The target was an SRPBCC domain-containing protein.

Target sequence: MKNSHRNSALKIVRKFDVAPEKVFDAFTKPEAMRVWWTSDTEFDIDLKVGGQWTITREENDMTLTMTGEYLEVDPPHRLKYTIAMPQFSPNSDVIMIDIKPDRKGCVVTFVQTGKDIAAELHELPEGAVSESEKGWQQGFDLMAAAWKNKQE

Starting minibinder sequence: NKKEIKKDIIKKIKEFKELKKIVKKLYYDIFVKGEPPEDPFWFYILVFRYKRFKQYILKLIEDSDDLDELLKPFQAVVNSDDN

Nothing here was measured: all structures and outcomes are computed predictions.

The first mutant changed the binder's Arg49 to Tyr, and it was predicted to bind far more strongly than the starting design. Arg49, in helix 2, had formed a salt bridge with the target's Asp116. The tyrosine instead lay against target residues Ala84, Met85, Phe88 and Ser89. The binder also shifted, bringing its Ile22, Tyr44 and Phe48 against the target's Met62, Glu131 and Ile117, respectively. An aromatic ring on a largely nonpolar patch was probably worth more than the salt bridge it replaced. This mutant became the current lead.

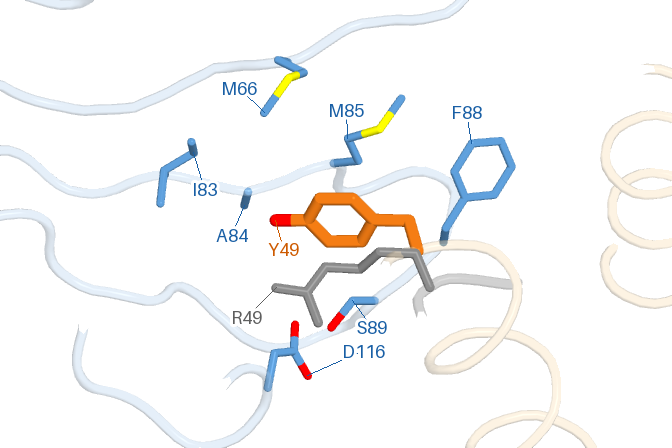
Arg49 to Tyr, with the old side chain in gray, the new one in orange, and target residues including Met85, Phe88 and Asp116 in blue. Only one of the repeated predictions is pictured each time, with dashes for its possible hydrogen bonds; only those that persist from model to model count as bonds in the text.

The predicted affinity of the Leu46 to Arg mutant fell steeply. In the current lead, this helix 2 leucine rested on the target's Leu64. The mutant could not be placed reliably on the target, so there were no new contacts to interpret. A plausible cause was the cost of forcing a long, charged side chain into a nonpolar spot, away from water. Leu46 stayed.

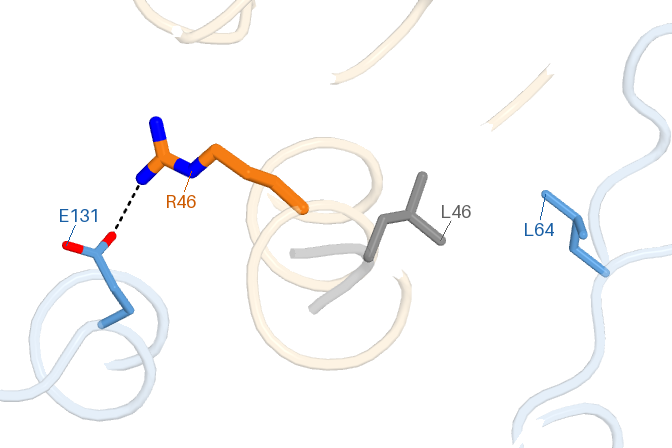
Leu46 to Arg, shown with target residues Leu64 and Glu131.

With Phe53 to Met, the binder likely ranked alongside the current lead. Both side chains reached from helix 2 to the target's Phe88, suggesting that a flexible hydrophobic group could stand in for the ring. Elsewhere, binder Leu46 picked up target Met85, while binder Trp42 lost target Met66. The mutation was not carried forward.

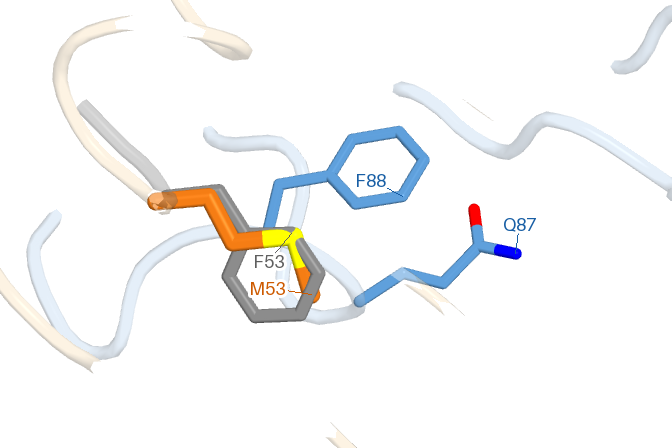
Phe53 to Met, beside the target's Gln87 and Phe88.

For Leu46 to Ala, the outcome was a binder likely on par with the current lead. Alanine gave up the leucine's contact with target Leu64 and found no lasting partner, although the binder's Ile22 now touched Leu64. Since shortening the side chain cost little, the earlier trouble with arginine probably came from added charge or bulk rather than lost packing. The current lead was unchanged.

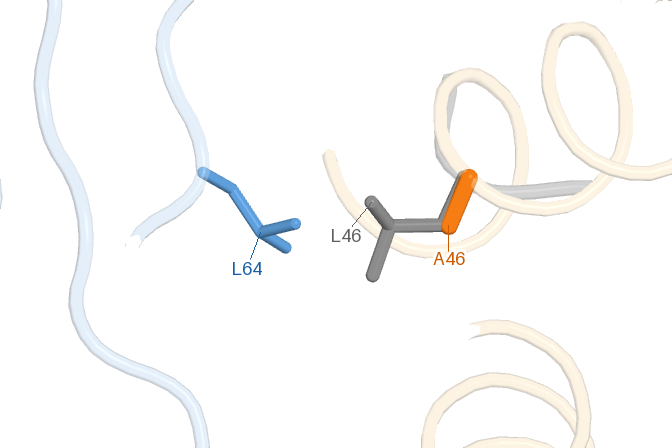
Leu46 to Ala, with the target's Leu64.

Next came Tyr56 to Met, which was predicted to bind more weakly than the current lead. Both residues, in helix 2, sat against the target's Pro90, so the contacts alone did not explain the drop. Aromatic faces often stack well on proline rings, and methionine may have been a poorer match in shape. The mutation was dropped.

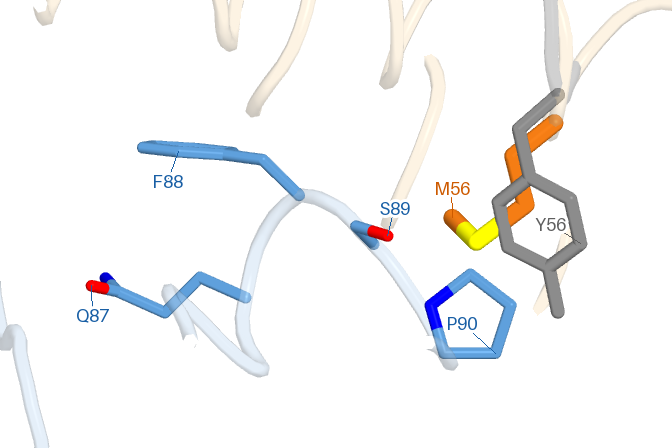
Tyr56 to Met, next to the target loop from Gln87 to Pro90.

Predicted affinity increased for the mutant combining Pro40 to Leu with Tyr56 to Trp. At the start of helix 2, Pro40 had touched the target's Gln138 and Leu142, and leucine kept only Gln138. Tryptophan extended the reach of position 56 from target Pro90 to Phe88 and Ser89 as well. The binder's Phe53 gained a backbone-to-backbone hydrogen bond with target Phe88, and its Leu46 met target Met85. Broader coverage of this loop was an attractive explanation, but neither mutation was tested alone. Both were carried forward in the new current lead.

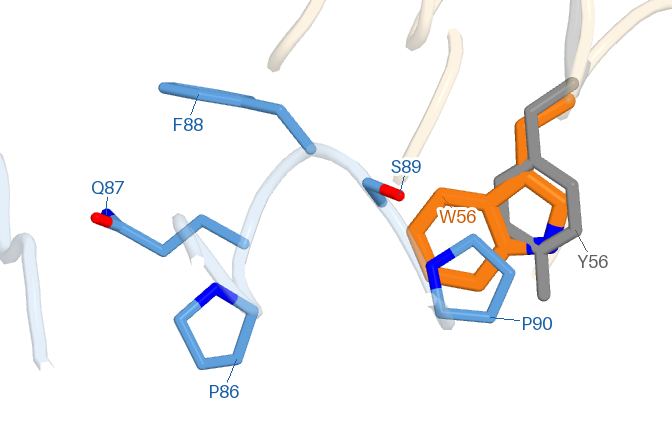
Tyr56 to Trp, with the target loop from Pro86 to Pro90.

With Glu15 to Ile and Ile22 to Val, both in helix 1, the binder was expected to rank level with the current lead. Glu15 had leaned on the target's Met62, whereas isoleucine only grazed Met62 and Phe88. Valine preserved the contacts of position 22 with target Glu59 and Met62, and binder Leu19 also reached Met62. This part of the interface seemed to absorb modest changes. Neither mutation was kept.

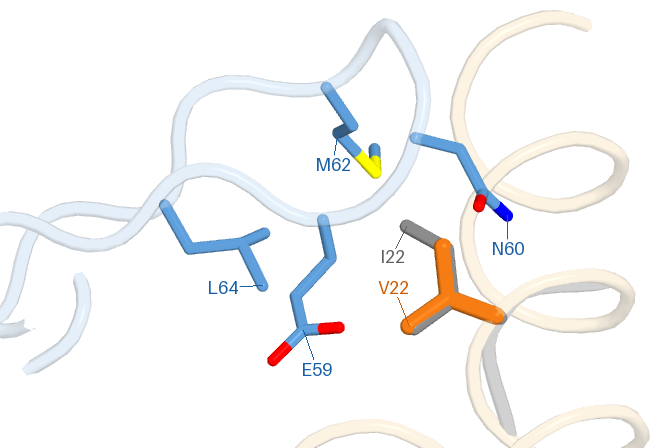
Ile22 to Val, among target residues Glu59, Asn60, Met62 and Leu64.

Reverting Tyr49 to Arg and Trp56 to Tyr gave a binder predicted to be far looser than the current lead. Arginine recovered its salt bridge with target Asp116 and still touched Met85, but left Ala84, Phe88 and Ser89. Tyr56 reached only the target's Pro90. Hydrogen bonds from binder Trp42 to target Glu59 and from binder Phe53 to target Phe88 also vanished. Together with the first mutant, this suggested that aromatic packing around Phe88 mattered more than pairing with Asp116. Tyr49 and Trp56 remained.

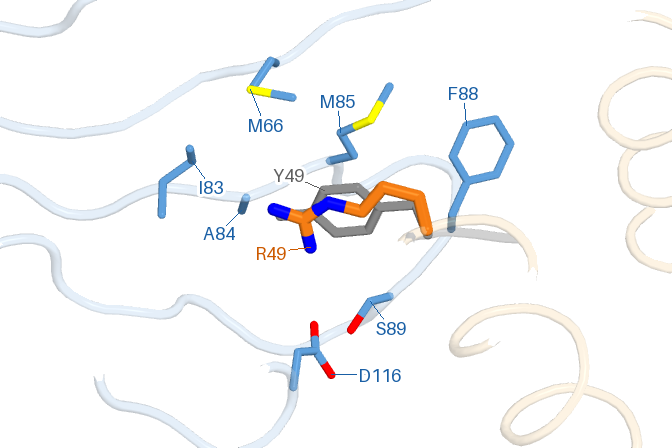
Tyr49 to Arg, with target residues including Ala84, Met85, Phe88 and Asp116.

Asp39 to His was evaluated next and was predicted to bind about as strongly as the current lead. This residue, in the loop before helix 2, exchanged a salt bridge with the target's Arg57 for packing against its Thr38. Salt bridges can contribute little overall because both partners must shed water, and the new contact may have covered any loss. Asp39 was retained.

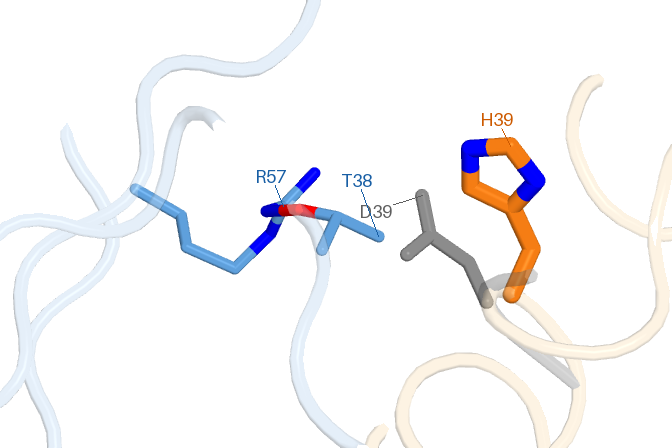
Asp39 to His, near the target's Thr38 and Arg57.

Predicted affinity was maintained in the mutant carrying Ile22 to Arg and Phe48 to His. Arg22 left the target's Met62 and formed a salt bridge with its Glu59, but also approached the like charge of its Arg57. In helix 2, His48 kept the phenylalanine's contacts with target Asp116 and Glu120, lost Ile117, and hydrogen-bonded to Glu120 and Ser132. Among other changes, binder Glu18 came close to the similarly charged target Asp61, and binder Tyr49 lost target Ala84. Gains and penalties may have cancelled, and neither mutation was adopted.

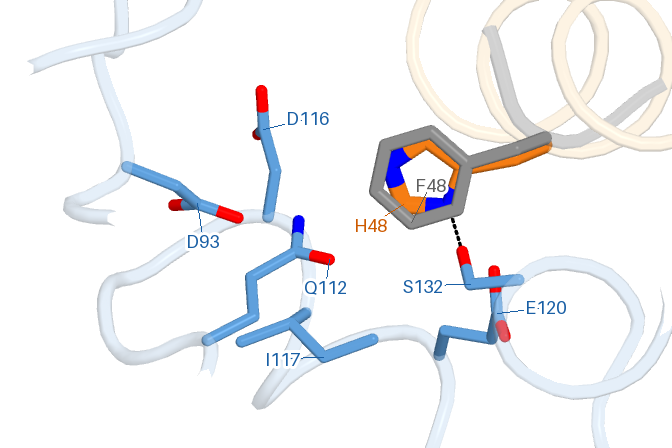
Phe48 to His, with target residues including Asp116, Ile117, Glu120 and Ser132.

With Glu15 to Asp and Tyr44 to Met, the binder likely stood even with the current lead. The shorter acid still touched the target's Met62. Met44, in helix 2, kept the tyrosine's contacts with target Lys134 and Gly135 but not Glu131. Binder Val47 also lost Glu131, while binder Ile45 gained target Trp37. The ring at position 44 appeared dispensable in this pairing. The current lead stayed as it was.

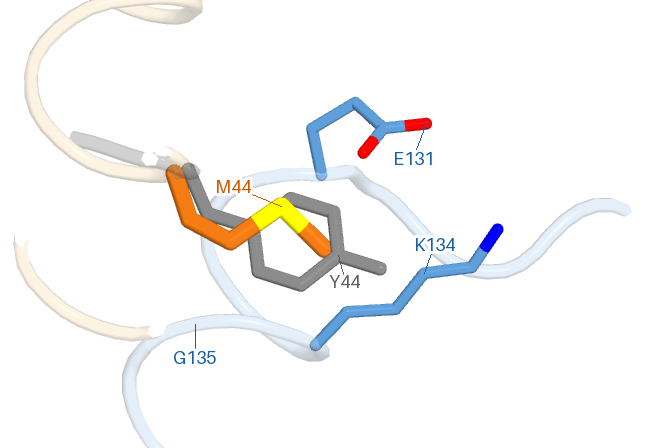
Tyr44 to Met, beside the target's Glu131, Lys134 and Gly135.

Ile22 to Asp yielded a binder predicted to be looser than the current lead. Aspartate stayed against the target's Glu59 and made a hydrogen bond to its Asn60, but both this position and binder Glu15 lost target Met62. Placing one acid beside another was a likely cause. Valine and arginine had been tolerated here in double mutants, and arginine had also lost Met62, which pointed to negative charge more than to missing packing. Ile22 was kept.

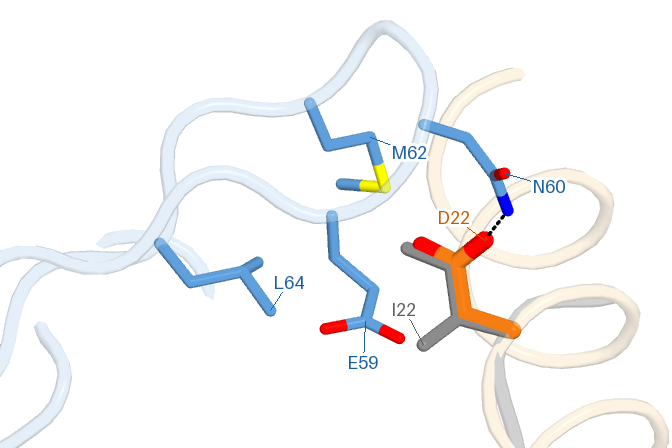
Ile22 to Asp, with target residues Glu59, Asn60, Met62 and Leu64.

The mutant pairing Lys51 to Gln with Phe53 to Val was predicted to bind far more weakly than the current lead. Lys51, in helix 2, had formed a salt bridge with the target's Glu131, while glutamine made no stable contact. Val53 retained both the packing and the backbone hydrogen bond with target Phe88. Among other rearrangements, binder Trp42 moved its hydrogen bond from target Glu59 to Thr41, and binder Arg52 lost target Ala119. The missing salt bridge could have been responsible, as could valine's smaller size and poor fit to helices. Both mutations were discarded.

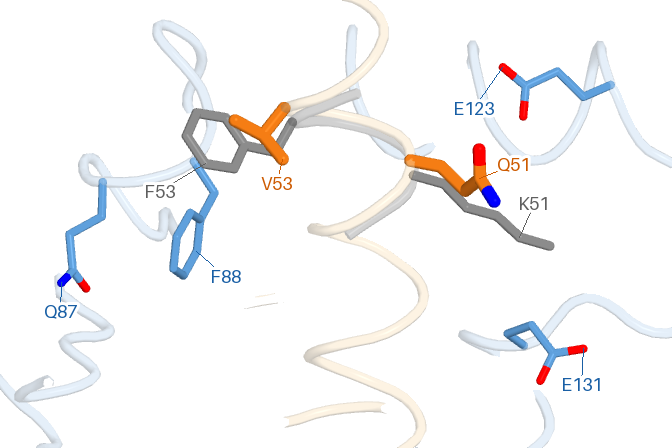
Lys51 to Gln and Phe53 to Val, with the target's Gln87, Phe88, Glu123 and Glu131.

Computed affinity decreased sharply for Trp42 to Asp combined with Ile45 to Tyr, both in helix 2. Tryptophan had covered the target's Trp37, Arg57 and Leu64 and hydrogen-bonded to its Glu59; aspartate offered only a salt bridge to Arg57. Ile45 had just brushed target Met66, whereas tyrosine pressed against Leu64 and Phe88. Binder residues Tyr44, Leu46 and Phe48 each lost some packing. Removing the broad ring may have left a gap, or the bulky tyrosine may have displaced its neighbors. Neither mutation went forward.

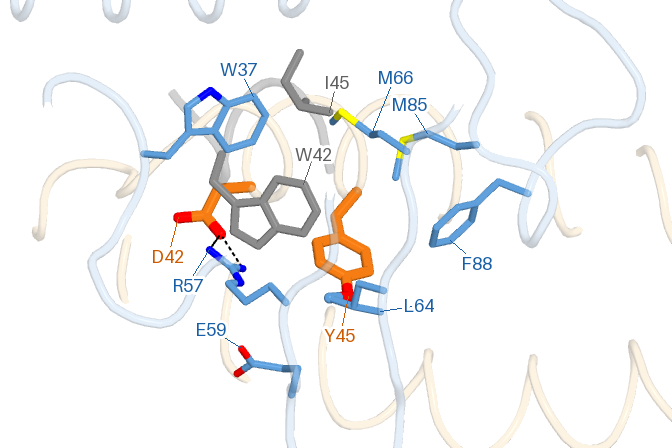
Trp42 to Asp and Ile45 to Tyr, with target residues including Trp37, Arg57, Leu64 and Phe88.

With Trp42 to Phe alone, the binder likely ranked beside the current lead. Phenylalanine held on to the target's Arg57 and Leu64, losing Trp37 and the hydrogen bond to Glu59. Binder Glu38 gained target Thr38, and binder Tyr49 gained target Met66. A smaller aromatic ring apparently sufficed, even without that hydrogen bond. The current lead kept Trp42.

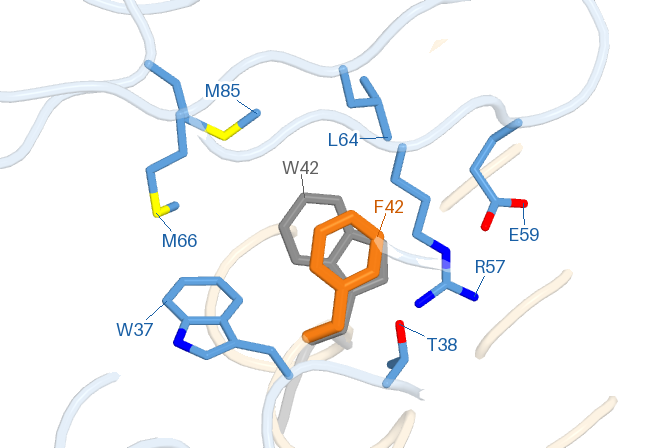
Trp42 to Phe, with target residues including Trp37, Arg57, Glu59 and Leu64.

For Phe41 to Gly together with Trp42 to Phe, predicted binding was on par with the current lead. Phe41, early in helix 2, had nestled against the target's Trp36, Trp37, Gly135 and Trp136, while glycine only skimmed Gly135 and Gln138. Phe42 kept the tryptophan's packing partners but not its hydrogen bond. Binder Ile45 gained contacts with target Gly135 and Trp136, which may partly explain why removing a whole ring cost so little. These mutations were not kept.

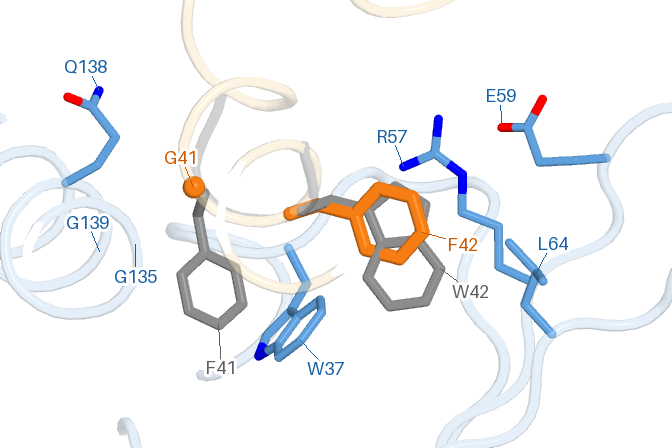
Phe41 to Gly and Trp42 to Phe, with target residues including Trp37, Arg57, Gly135 and Gln138.

Leu46 to Glu with Lys51 to His was predicted to bind far more weakly than the current lead. Leu46 had rested on the target's Leu64 and Met85, and Lys51 had paired with its Glu131. No trustworthy arrangement of the mutant complex emerged, so any explanation was indirect. The result echoed earlier losses on placing a charge at position 46 and on replacing Lys51 in a double mutant, but could not be assigned to either mutation. Both were rejected.

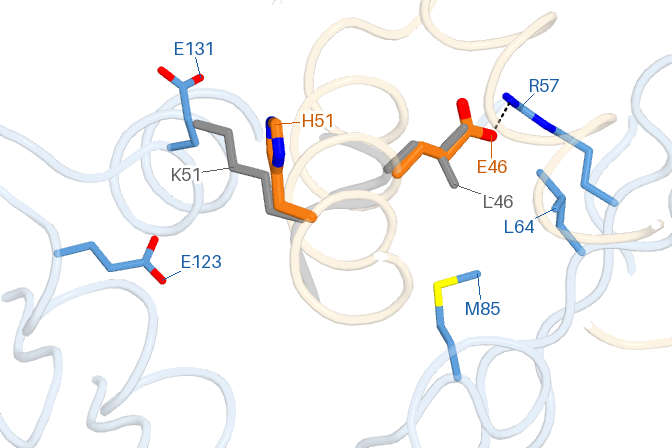
Leu46 to Glu and Lys51 to His, with target residues including Leu64, Met85 and Glu131.

The best design overall therefore carried Pro40 to Leu, Arg49 to Tyr and Tyr56 to Trp. It was predicted to bind far better than the starting design, and its interface was modelled with confidence.

Final sequence: NKKEIKKDIIKKIKEFKELKKIVKKLYYDIFVKGEPPEDLFWFYILVFYYKRFKQWILKLIEDSDDLDELLKPFQAVVNSDDN

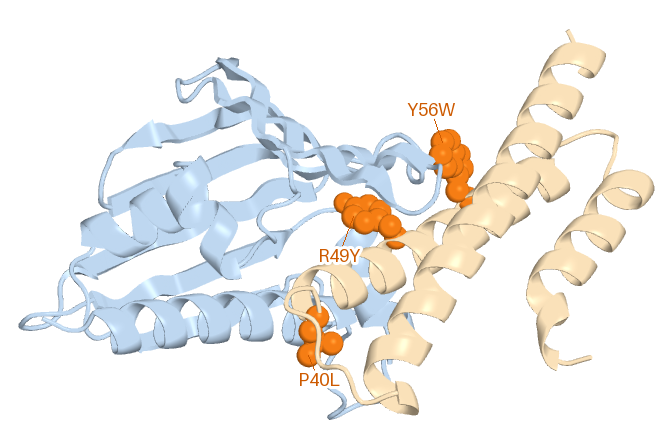
The final complex, with the target in pale blue, the binder in pale orange and the side chains that differ from the start as orange spheres.

Above all, the predictions favored aromatic packing from binder helix 2 onto the target stretch from Ala84 to Pro90. Tyrosine at binder position 49 had the clearest support. Position 56 preferred a ring to methionine, with tryptophan improving the design in the company of Leu40, and position 53 accepted phenylalanine or methionine. Position 42 was served by either tryptophan or phenylalanine against the target's Arg57 and Leu64, and position 46 by leucine or alanine. Binder Lys51 and Arg52 complemented the target's Glu131 and Glu123, although neither was tested alone. Binder positions 15, 39, 41, 44 and 48 tolerated the replacements tried, mostly in pairs.

The predictions argued against arginine at binder position 49, a charged residue at 46, and an acid at 22 beside the target's Glu59. Paired mutations also counselled against replacing Lys51, or introducing Val53, Asp42 or Tyr45, without separating their effects. The favored binder kept broad, nonpolar contact around the target's Phe88 and did not trade it for a salt bridge.